# Design review of a minibinder for a Rhizophagus irregularis kinase-like domain

A lysine on one strand of the target meets three kinds of binder side chain at once: a tyrosine, a glutamate and an isoleucine. The target is a kinase-like domain-containing protein from Rhizophagus irregularis, and the binder is a 64-residue minibinder that lays two helices across it. All structures and outcomes here come from computational prediction, and none has been measured in a lab.

Target sequence: MEYAQRDNLRSFLENAKPSELSWEAKTYLLWDIIRGLKVIHKVGYVHKDLHSKNILCFERAGTLTAKITDLGLSSQPGTFKPQGIIPFMAPEYLNSCLYTTSSDIYSFGIIMAELSIENPFFWDHEYNIALILKISNGLRPELASSTPQPYVNLCKLCTDADPEKRPTAQEIYETLTNWLSDKSTFKIKDKI

Starting design: QMSESEMISILIKSLKKLIIIYKKLKKSDDPDEDDISYVKEAMEIFPEFSGDEDKIEEVEKLIN

Predicted starting complex, target first:
């Protein structure tokens, strides 16, 4: 009950100054998001509608945190008619109606890209069949040039066209936990 | 552009799912305390909840 709710993640990014979100702070948000996804997947569910408007941001003891919401669409993996926000939808879901835990990981990778860019991505595209085809052919958001290389690498793994190559929520959780315990990860780029 | 009624319905559906997830975690062979902690934290977004097991059952009855 000591939560100070800020807004959903999309709205927060639209209103935040770049200086309000360090790479460490962004990593804490992603860590809390992946904790939620890890739990959902552990019990045999997939979220199916993961995107920044379904992430609620809070302040807890001066720290910005995040929780996944809108779990009403969550179910077991399977085949479903694609629905959702096109940039967050995995290629196998768009093309073959297949939704697995790896499809949620793709959406998480798009949230990683959104945190890097902080502006709407694909702003020069209408969200239509043409965009679906471009995503299916490998179109991905371009991350900001300031993005630490480990972050870029993880985002690319999460958004790999092959669902089998994407990391699990548990593996992502472990990676982000290590980044948060070893702050040198965020400072290496400053010496280039 | 969602009405207040639609927002409440979405919140209740999400909360019901969180309760199901909580119960599945508690019944697993190898419960992880951090996983349980996350679900309790997520439920505490709703002002009617603490993380207490007694409160979870009480709220489940109210929304069902």
């Amino acid at each position: 009950m000591e939560y100070a709710q800020r807004d959903n993640l999309r709205s927060f990014l639209e209103n935040a100054k770049p200086s309000e979100l360090s790479w460490e702070a962004k990593t804490y948000l992603l860590w809390d998001i992946i904790r939620g996804l890890k739990v959902i997947h552990k019990v045999g569910y997939v979220h199916k509608d993961l995107h920044s408007k379904n992430i609620l941001c809070f302040e807890r003891a001066g720290t910005l945190t995040a929780k996944i919401t809108d779990l009403g669409l969550s179910s077991q993996p399977g085949t479903f008619k694609p629905q959702g926000i096109i940039p967050f939808m995995a290629p196998e879901y768009l093309n073959s109606c297949l939704y697995t835990t790896s499809s949620d990981i793709y959406s998480f990778g798009i949230i990683m890209a959104e945190l890097s860019i902080e502006n709407p991505f694909f702003w020069d595209h209408e969200y239509n069949i043409a965009l679906i085809l471009k995503i299916s052919n490998g179109l991905r958001p371009e991350l900001a040039s300031s993005t630490p290389q480990p972050y870029v690498n993880l985002c690319k793994l999460c958004t790999d066209a092959d669902p089998e190559k994407r990391p699990t929520a548990q593996e992502i959780y472990e990676t982000l936990t290590n980044w948060l315990s070893d702050k040198s990860t965020f400072k290496i780029k400053d010496k280039i | 552009q969602m009405s207040e009624s639609e927002m409440i319905s979405i919140l209740i559906k999400s909360l019901k799912k969180l309760i199901i997830i909580y119960k599945k975690l508690k019944k697993s062979d190898d419960p992880d305390e951090d996983d349980i902690s996350y679900v309790k934290e997520a439920m505490e977004i709703f002002p009617e909840f603490s993380g207490d097991e007694d409160k979870i059952e009480e709220v489940e009855k109210l929304i069902n």

That lysine is target K67. Each variant mutates the reference, meaning the best binder design so far, and is compared with it. The reference changes only where stated.

Variant 1. The mutation is I to D at position 45, in helix 2, where the isoleucine rests on target F58 and K67. It is expected to hurt. The aspartate forms a salt bridge with K67 but leaves F58, which suggests that the charge pair does not repay the lost nonpolar contact.

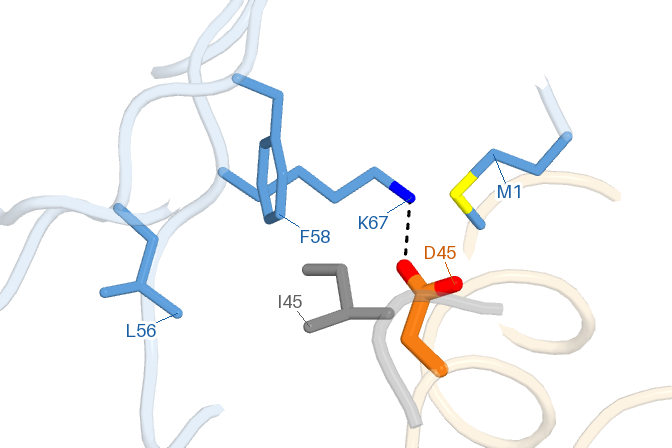
I to D at position 45, with the old side chain gray, the new one orange, and target M1, L56, F58 and K67 blue. Here and below, any dashes link polar atoms that lie close in one sampled model; the text follows the consensus of the predictions, so the two can differ.

Variant 2. Q to S at position 1 alters a terminal residue with no lasting target contact. No real effect is expected. Serine makes no lasting contact either, probably because this end lies outside the interface.

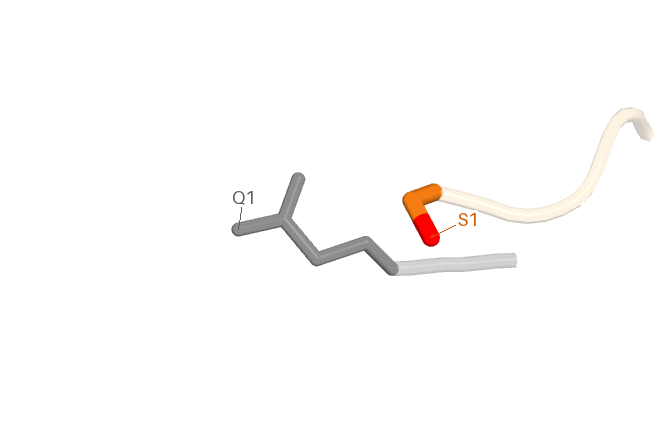
Q to S at position 1, with no target residue near enough to draw.

Variant 3. D to E at position 32 lengthens a loop residue that only grazes target K42. This is expected to make little difference. The glutamate pairs with target K38, but a salt bridge from a loop may be too exposed or mobile to add much.

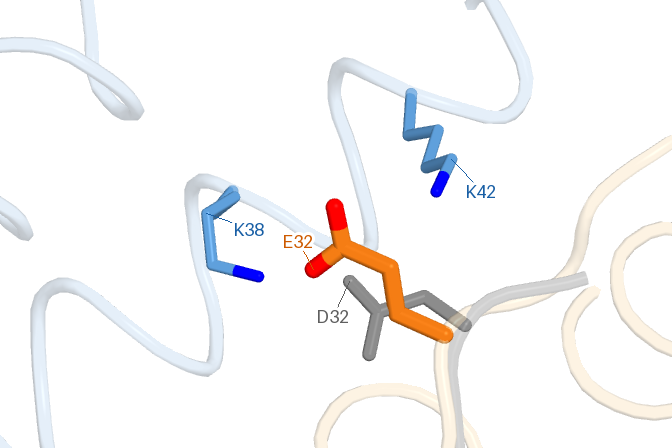
D to E at position 32, beside target K38 and K42.

Variant 4. D to L at position 35 replaces a helix 2 aspartate that pairs with target K38 and K42 and lies against target V39. The swap is expected to hurt. Leucine keeps only the valine contact, the binder shifts, and binder S14 and K17 lose their hydrogen bonds to the target backbone. The salt bridges probably help hold the binder in register.

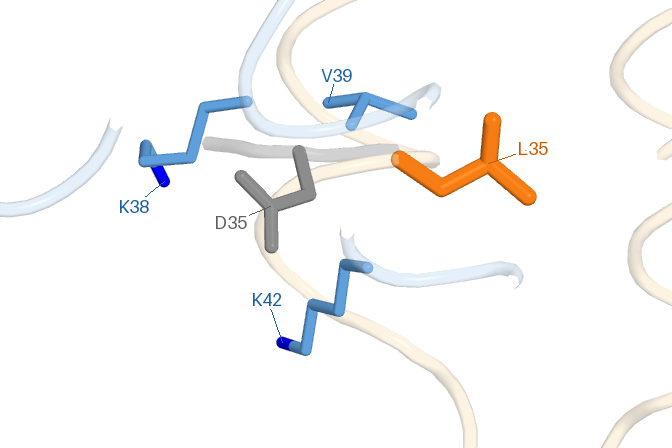
D to L at position 35, with target K38, V39 and K42.

Variant 5. L to Y at position 11 comes with I to K at position 19, both at helix 1 sites without steady target contact. Together they are expected to help, and this variant becomes the reference. Binder Y11 and F46 now reach target L56, binder S14 adds a hydrogen bond to the backbone of target D70, and binder V39 meets target V39. Binder K19 stays clear of the target, so better coverage of L56 is a plausible cause, but neither mutation is tested alone.

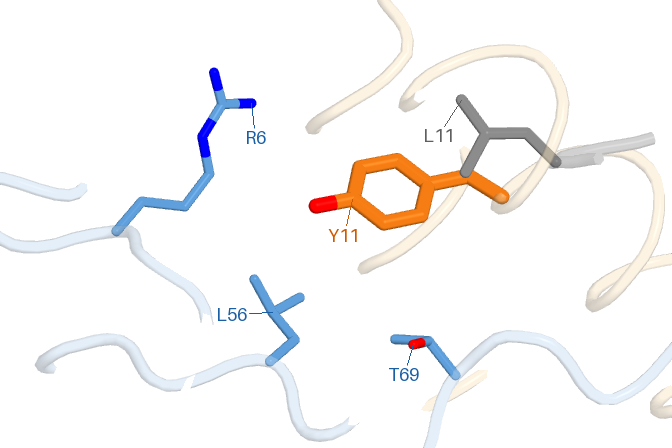
L to Y at position 11, near target R6, L56 and T69.

Variant 6. K to M at position 17 accompanies Y to I at position 38. Binder K17 touches target Y45 and L71 and hydrogen-bonds to the backbone of S74, while binder Y38 lies across target R35, G36, V39 and K67 and bonds to the backbone of I68. The pair is expected to hurt. Methionine retains the lysine's neighbours, isoleucine reaches only target R35 and V39, and both backbone bonds disappear. Either nonpolar replacement could be responsible.

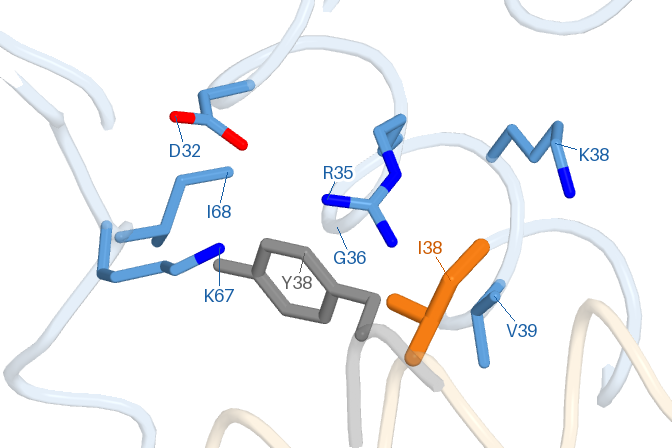
Y to I at position 38, among target R35, G36, V39, K67 and I68.

Variant 7. I to N at position 10 changes a helix 1 residue that leans on target D70. The expected effect is neutral. Asparagine only brushes D70, suggesting that this packing contributes little.

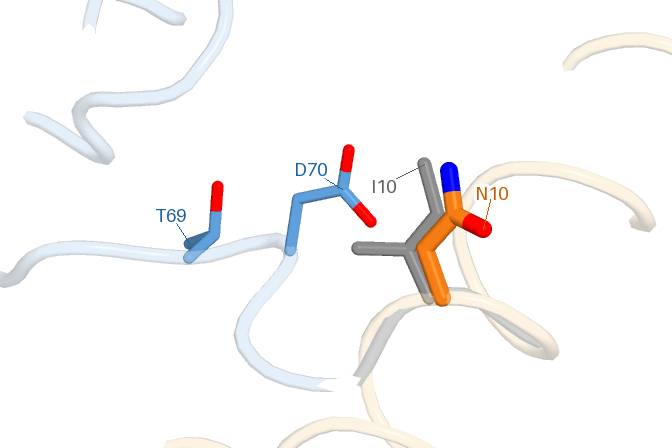
I to N at position 10, with target T69 and D70.

Variant 8. E to P at position 41 replaces a helix 2 glutamate that forms salt bridges with target R35 and K67, close to the like-charged target D32. It is expected to hurt badly. The binder can no longer be placed with confidence, so no new contacts can be read. Proline removes the charge and probably disrupts the helix too.

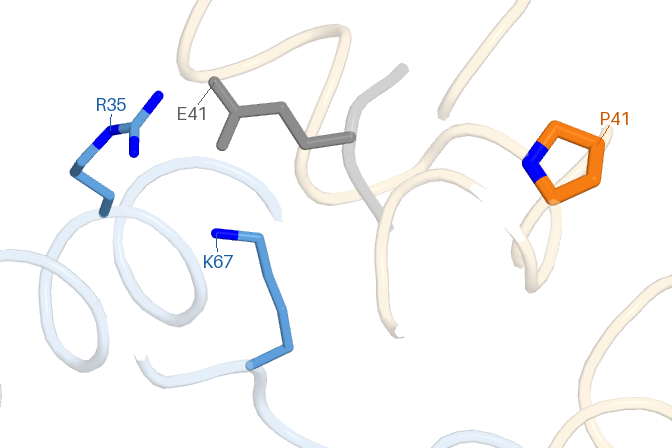
E to P at position 41, overlaid on the reference pose beside target R35 and K67.

Variant 9. E to W at position 41 puts a large aromatic side chain in place of that same partner of target R35 and K67. This too is expected to hurt a great deal. Tryptophan settles against target F58 and K67 but makes no salt bridge, and binder D34, Y38 and F46 lose contacts. Added packing appears to be a poor substitute for an acid between these basic residues.

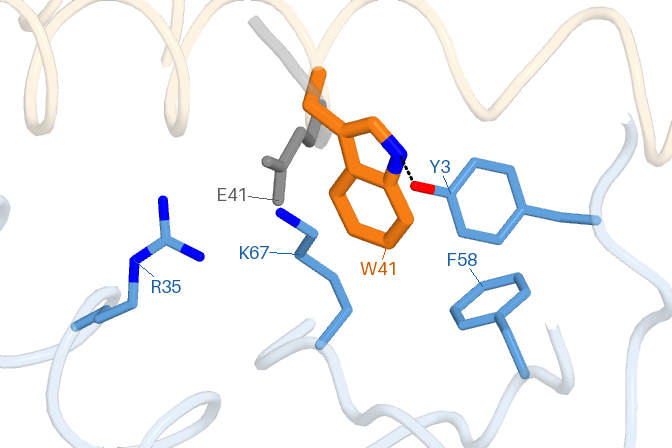
E to W at position 41, with target Y3, R35, F58 and K67.

Variant 10. Y to R at position 11 is combined with I to L at position 45. In the reference, the tyrosine touches target L56 and the isoleucine touches target Y3 and F58. The combination is expected to hurt. Arginine finds no stable partner, leucine sits on target F58 and K67, and binder F46 leaves target L56 and T69. Uncovering L56 may explain the result, though the leucine could share the blame.

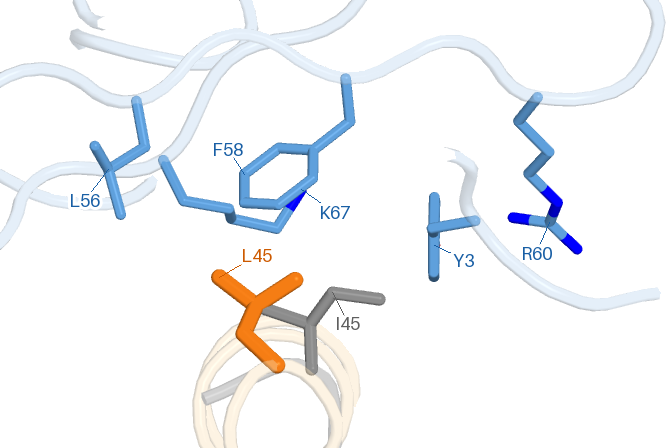
I to L at position 45, near target Y3, L56, F58, R60 and K67.

Variant 11. I to E at position 21 changes a helix 1 residue nestled against target V43 and Y45. The mutation is expected to hurt severely. Glutamate keeps V43 but loses Y45, and the likely cost is pressing a charge, which prefers water, onto a largely nonpolar patch.

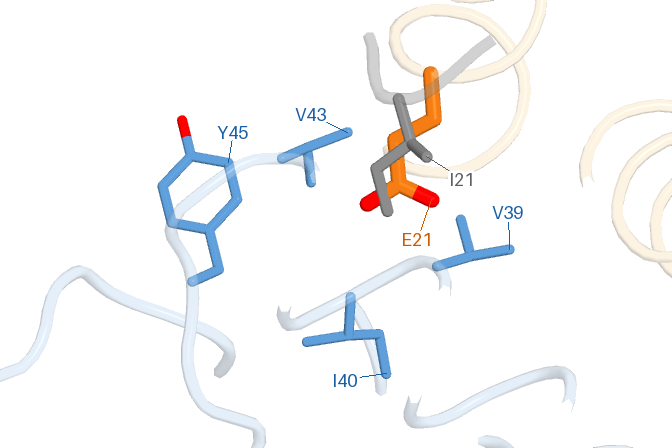
I to E at position 21, with target V39, I40, V43 and Y45.

Variant 12. D to L at position 35 returns on the newer reference, where the aspartate still contacts target K38, V39 and K42. Here it is expected to hurt greatly. Leucine touches target K38 and V39 without any salt bridge, and binder E41 loses its pairing with target R35. As in variant 4, removing this charge seems to unsettle other parts of the interface.

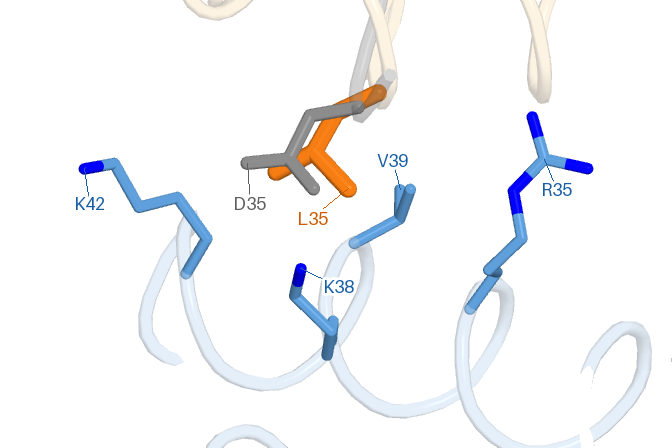
D to L at position 35, beside target R35, K38, V39 and K42.

Variant 13. Y to K at position 38 is paired with A to L at position 42. The tyrosine spans target R35, G36, V39, K67 and I68, and the alanine just reaches K67. These mutations are expected to hurt heavily, and the prediction offers no reliable placement of the binder. Loss of the ring, a positive charge among basic target residues and crowding by leucine are all possible causes.

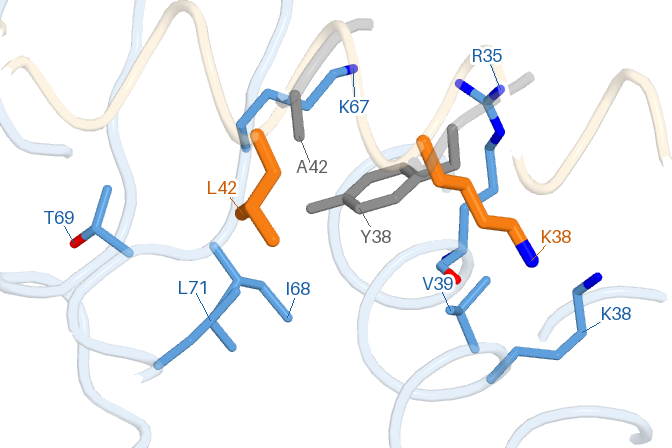
Y to K at position 38 and A to L at position 42, overlaid on the reference pose near target R35, V39, K67 and I68.

Variant 14. I to A at position 10 trims the side chain resting on target D70. It is expected neither to help nor to hurt. Alanine hardly reaches D70, and binder I45 picks up target R60. Together with variant 7, this suggests a tolerant position.

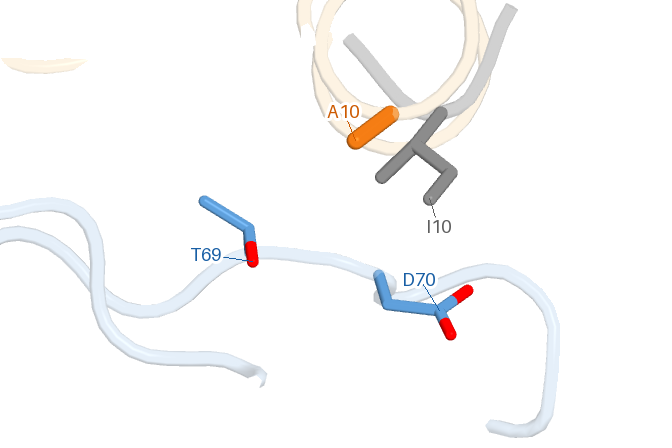
I to A at position 10, next to target T69 and D70.

Variant 15. S to T at position 14 adds a methyl group to a helix 1 serine that hydrogen-bonds to the backbone of target D70 and L71 and rests on L71. The change is expected to help, making this the new reference. Threonine keeps the D70 bond and the L71 packing but drops the L71 bond. Elsewhere, binder A42 closes on target K67 and binder E48 on target Y3. The branched side chain may seat the binder better, though its own contacts do not explain the gain.

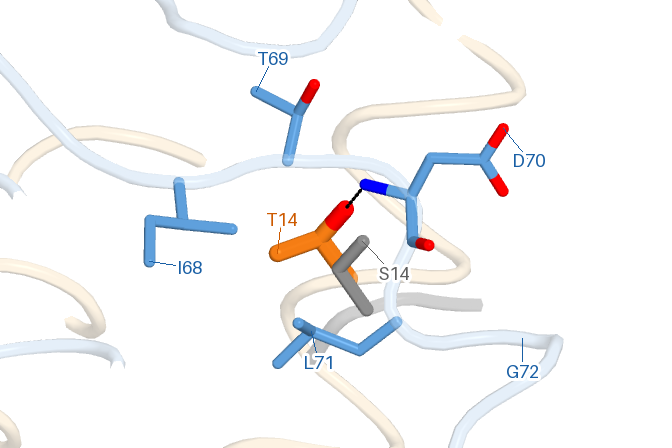
S to T at position 14, with target I68, T69, D70, L71 and G72.

Variant 16. D to A at position 35 shortens the residue that pairs with target K38 and K42 and touches target V39. This is expected to hurt. Alanine only skims target V39 and K42, and binder D32 takes up a salt bridge with K42. Since small and large nonpolar replacements both fall short, the missing carboxylate is the likely reason.

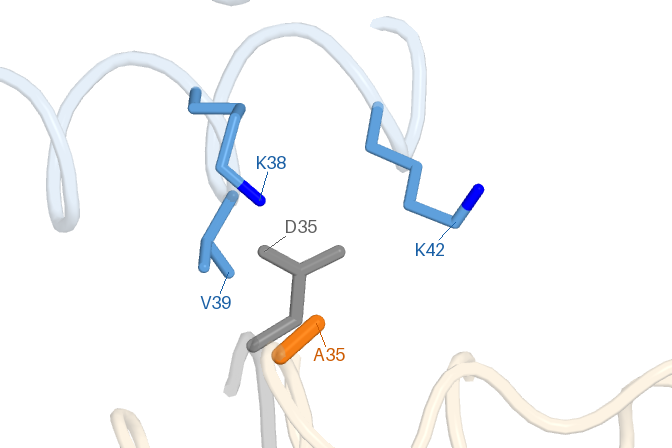
D to A at position 35, near target K38, V39 and K42.

Variant 17. D to A at position 35 now comes with E to N at position 41, replacing the acids that pair with target K38 and K42, and with target R35 and K67, respectively. The two are expected to hurt sharply. Alanine again makes only glancing contact, asparagine hydrogen-bonds to target Y3 and K67, and binder Y38 loses its bond to target I68. The larger setback than in variant 16 suggests that a neutral amide cannot replace the charge at position 41.

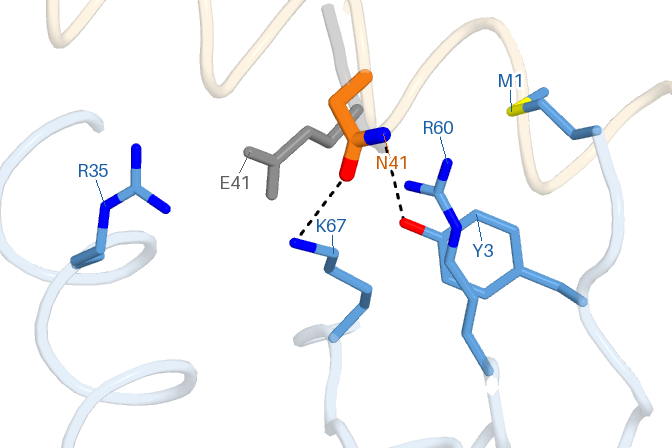
E to N at position 41, with target M1, Y3, R35, R60 and K67.

Variant 18. M to L at position 2 alters a loop residue with no persistent target contact. Essentially no change is expected. Leucine also stays off the target, which probably accounts for the result.

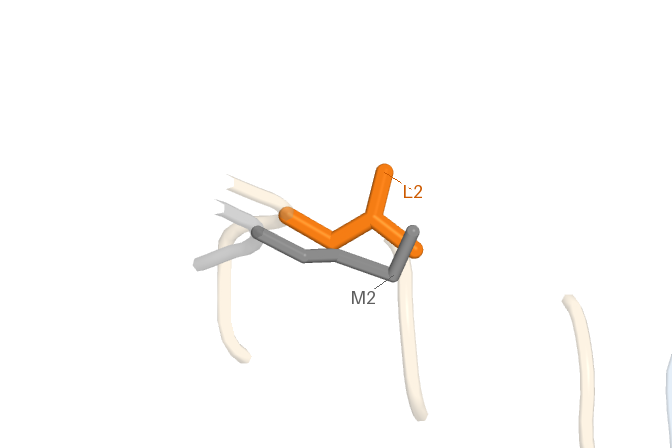
M to L at position 2, with no target residue within drawing range.

The best design is variant 15, which carries L to Y at position 11, S to T at position 14 and I to K at position 19. It is predicted to be far better than the start, and its interface is modelled with confidence.

Final design: QMSESEMISIYIKTLKKLKIIYKKLKKSDDPDEDDISYVKEAMEIFPEFSGDEDKIEEVEKLIN

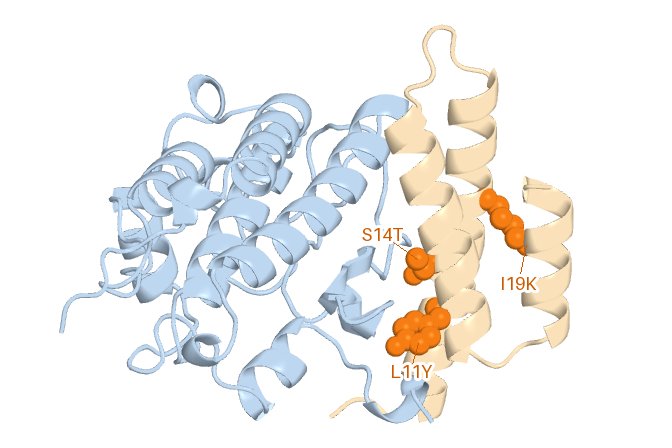
The final complex, with the target pale blue, the binder pale orange and side chains that differ from the start as orange spheres.

Against this target, the predictions favor acids on binder helix 2: aspartate at position 35 for target K38 and K42, and glutamate at position 41 for target R35 and K67. Between them, binder Y38 supplies a broad ring and a hydrogen bond to the target backbone. It looks worth keeping, although it is only replaced alongside other mutations.

Around those charges, the predictions favor nonpolar side chains at binder position 21, against target V43, and position 45, against target F58. They prefer threonine to serine at position 14, beside target D70 and L71, and support tyrosine at position 11 over target L56, with the caveat that it arrives together with binder K19. Binder positions 1, 2, 10 and 32 tolerate the mutations tried. The changes to avoid are removing the charge at position 35 or 41, putting proline at 41, and placing an acid at 21 or 45, even where it gains a salt bridge.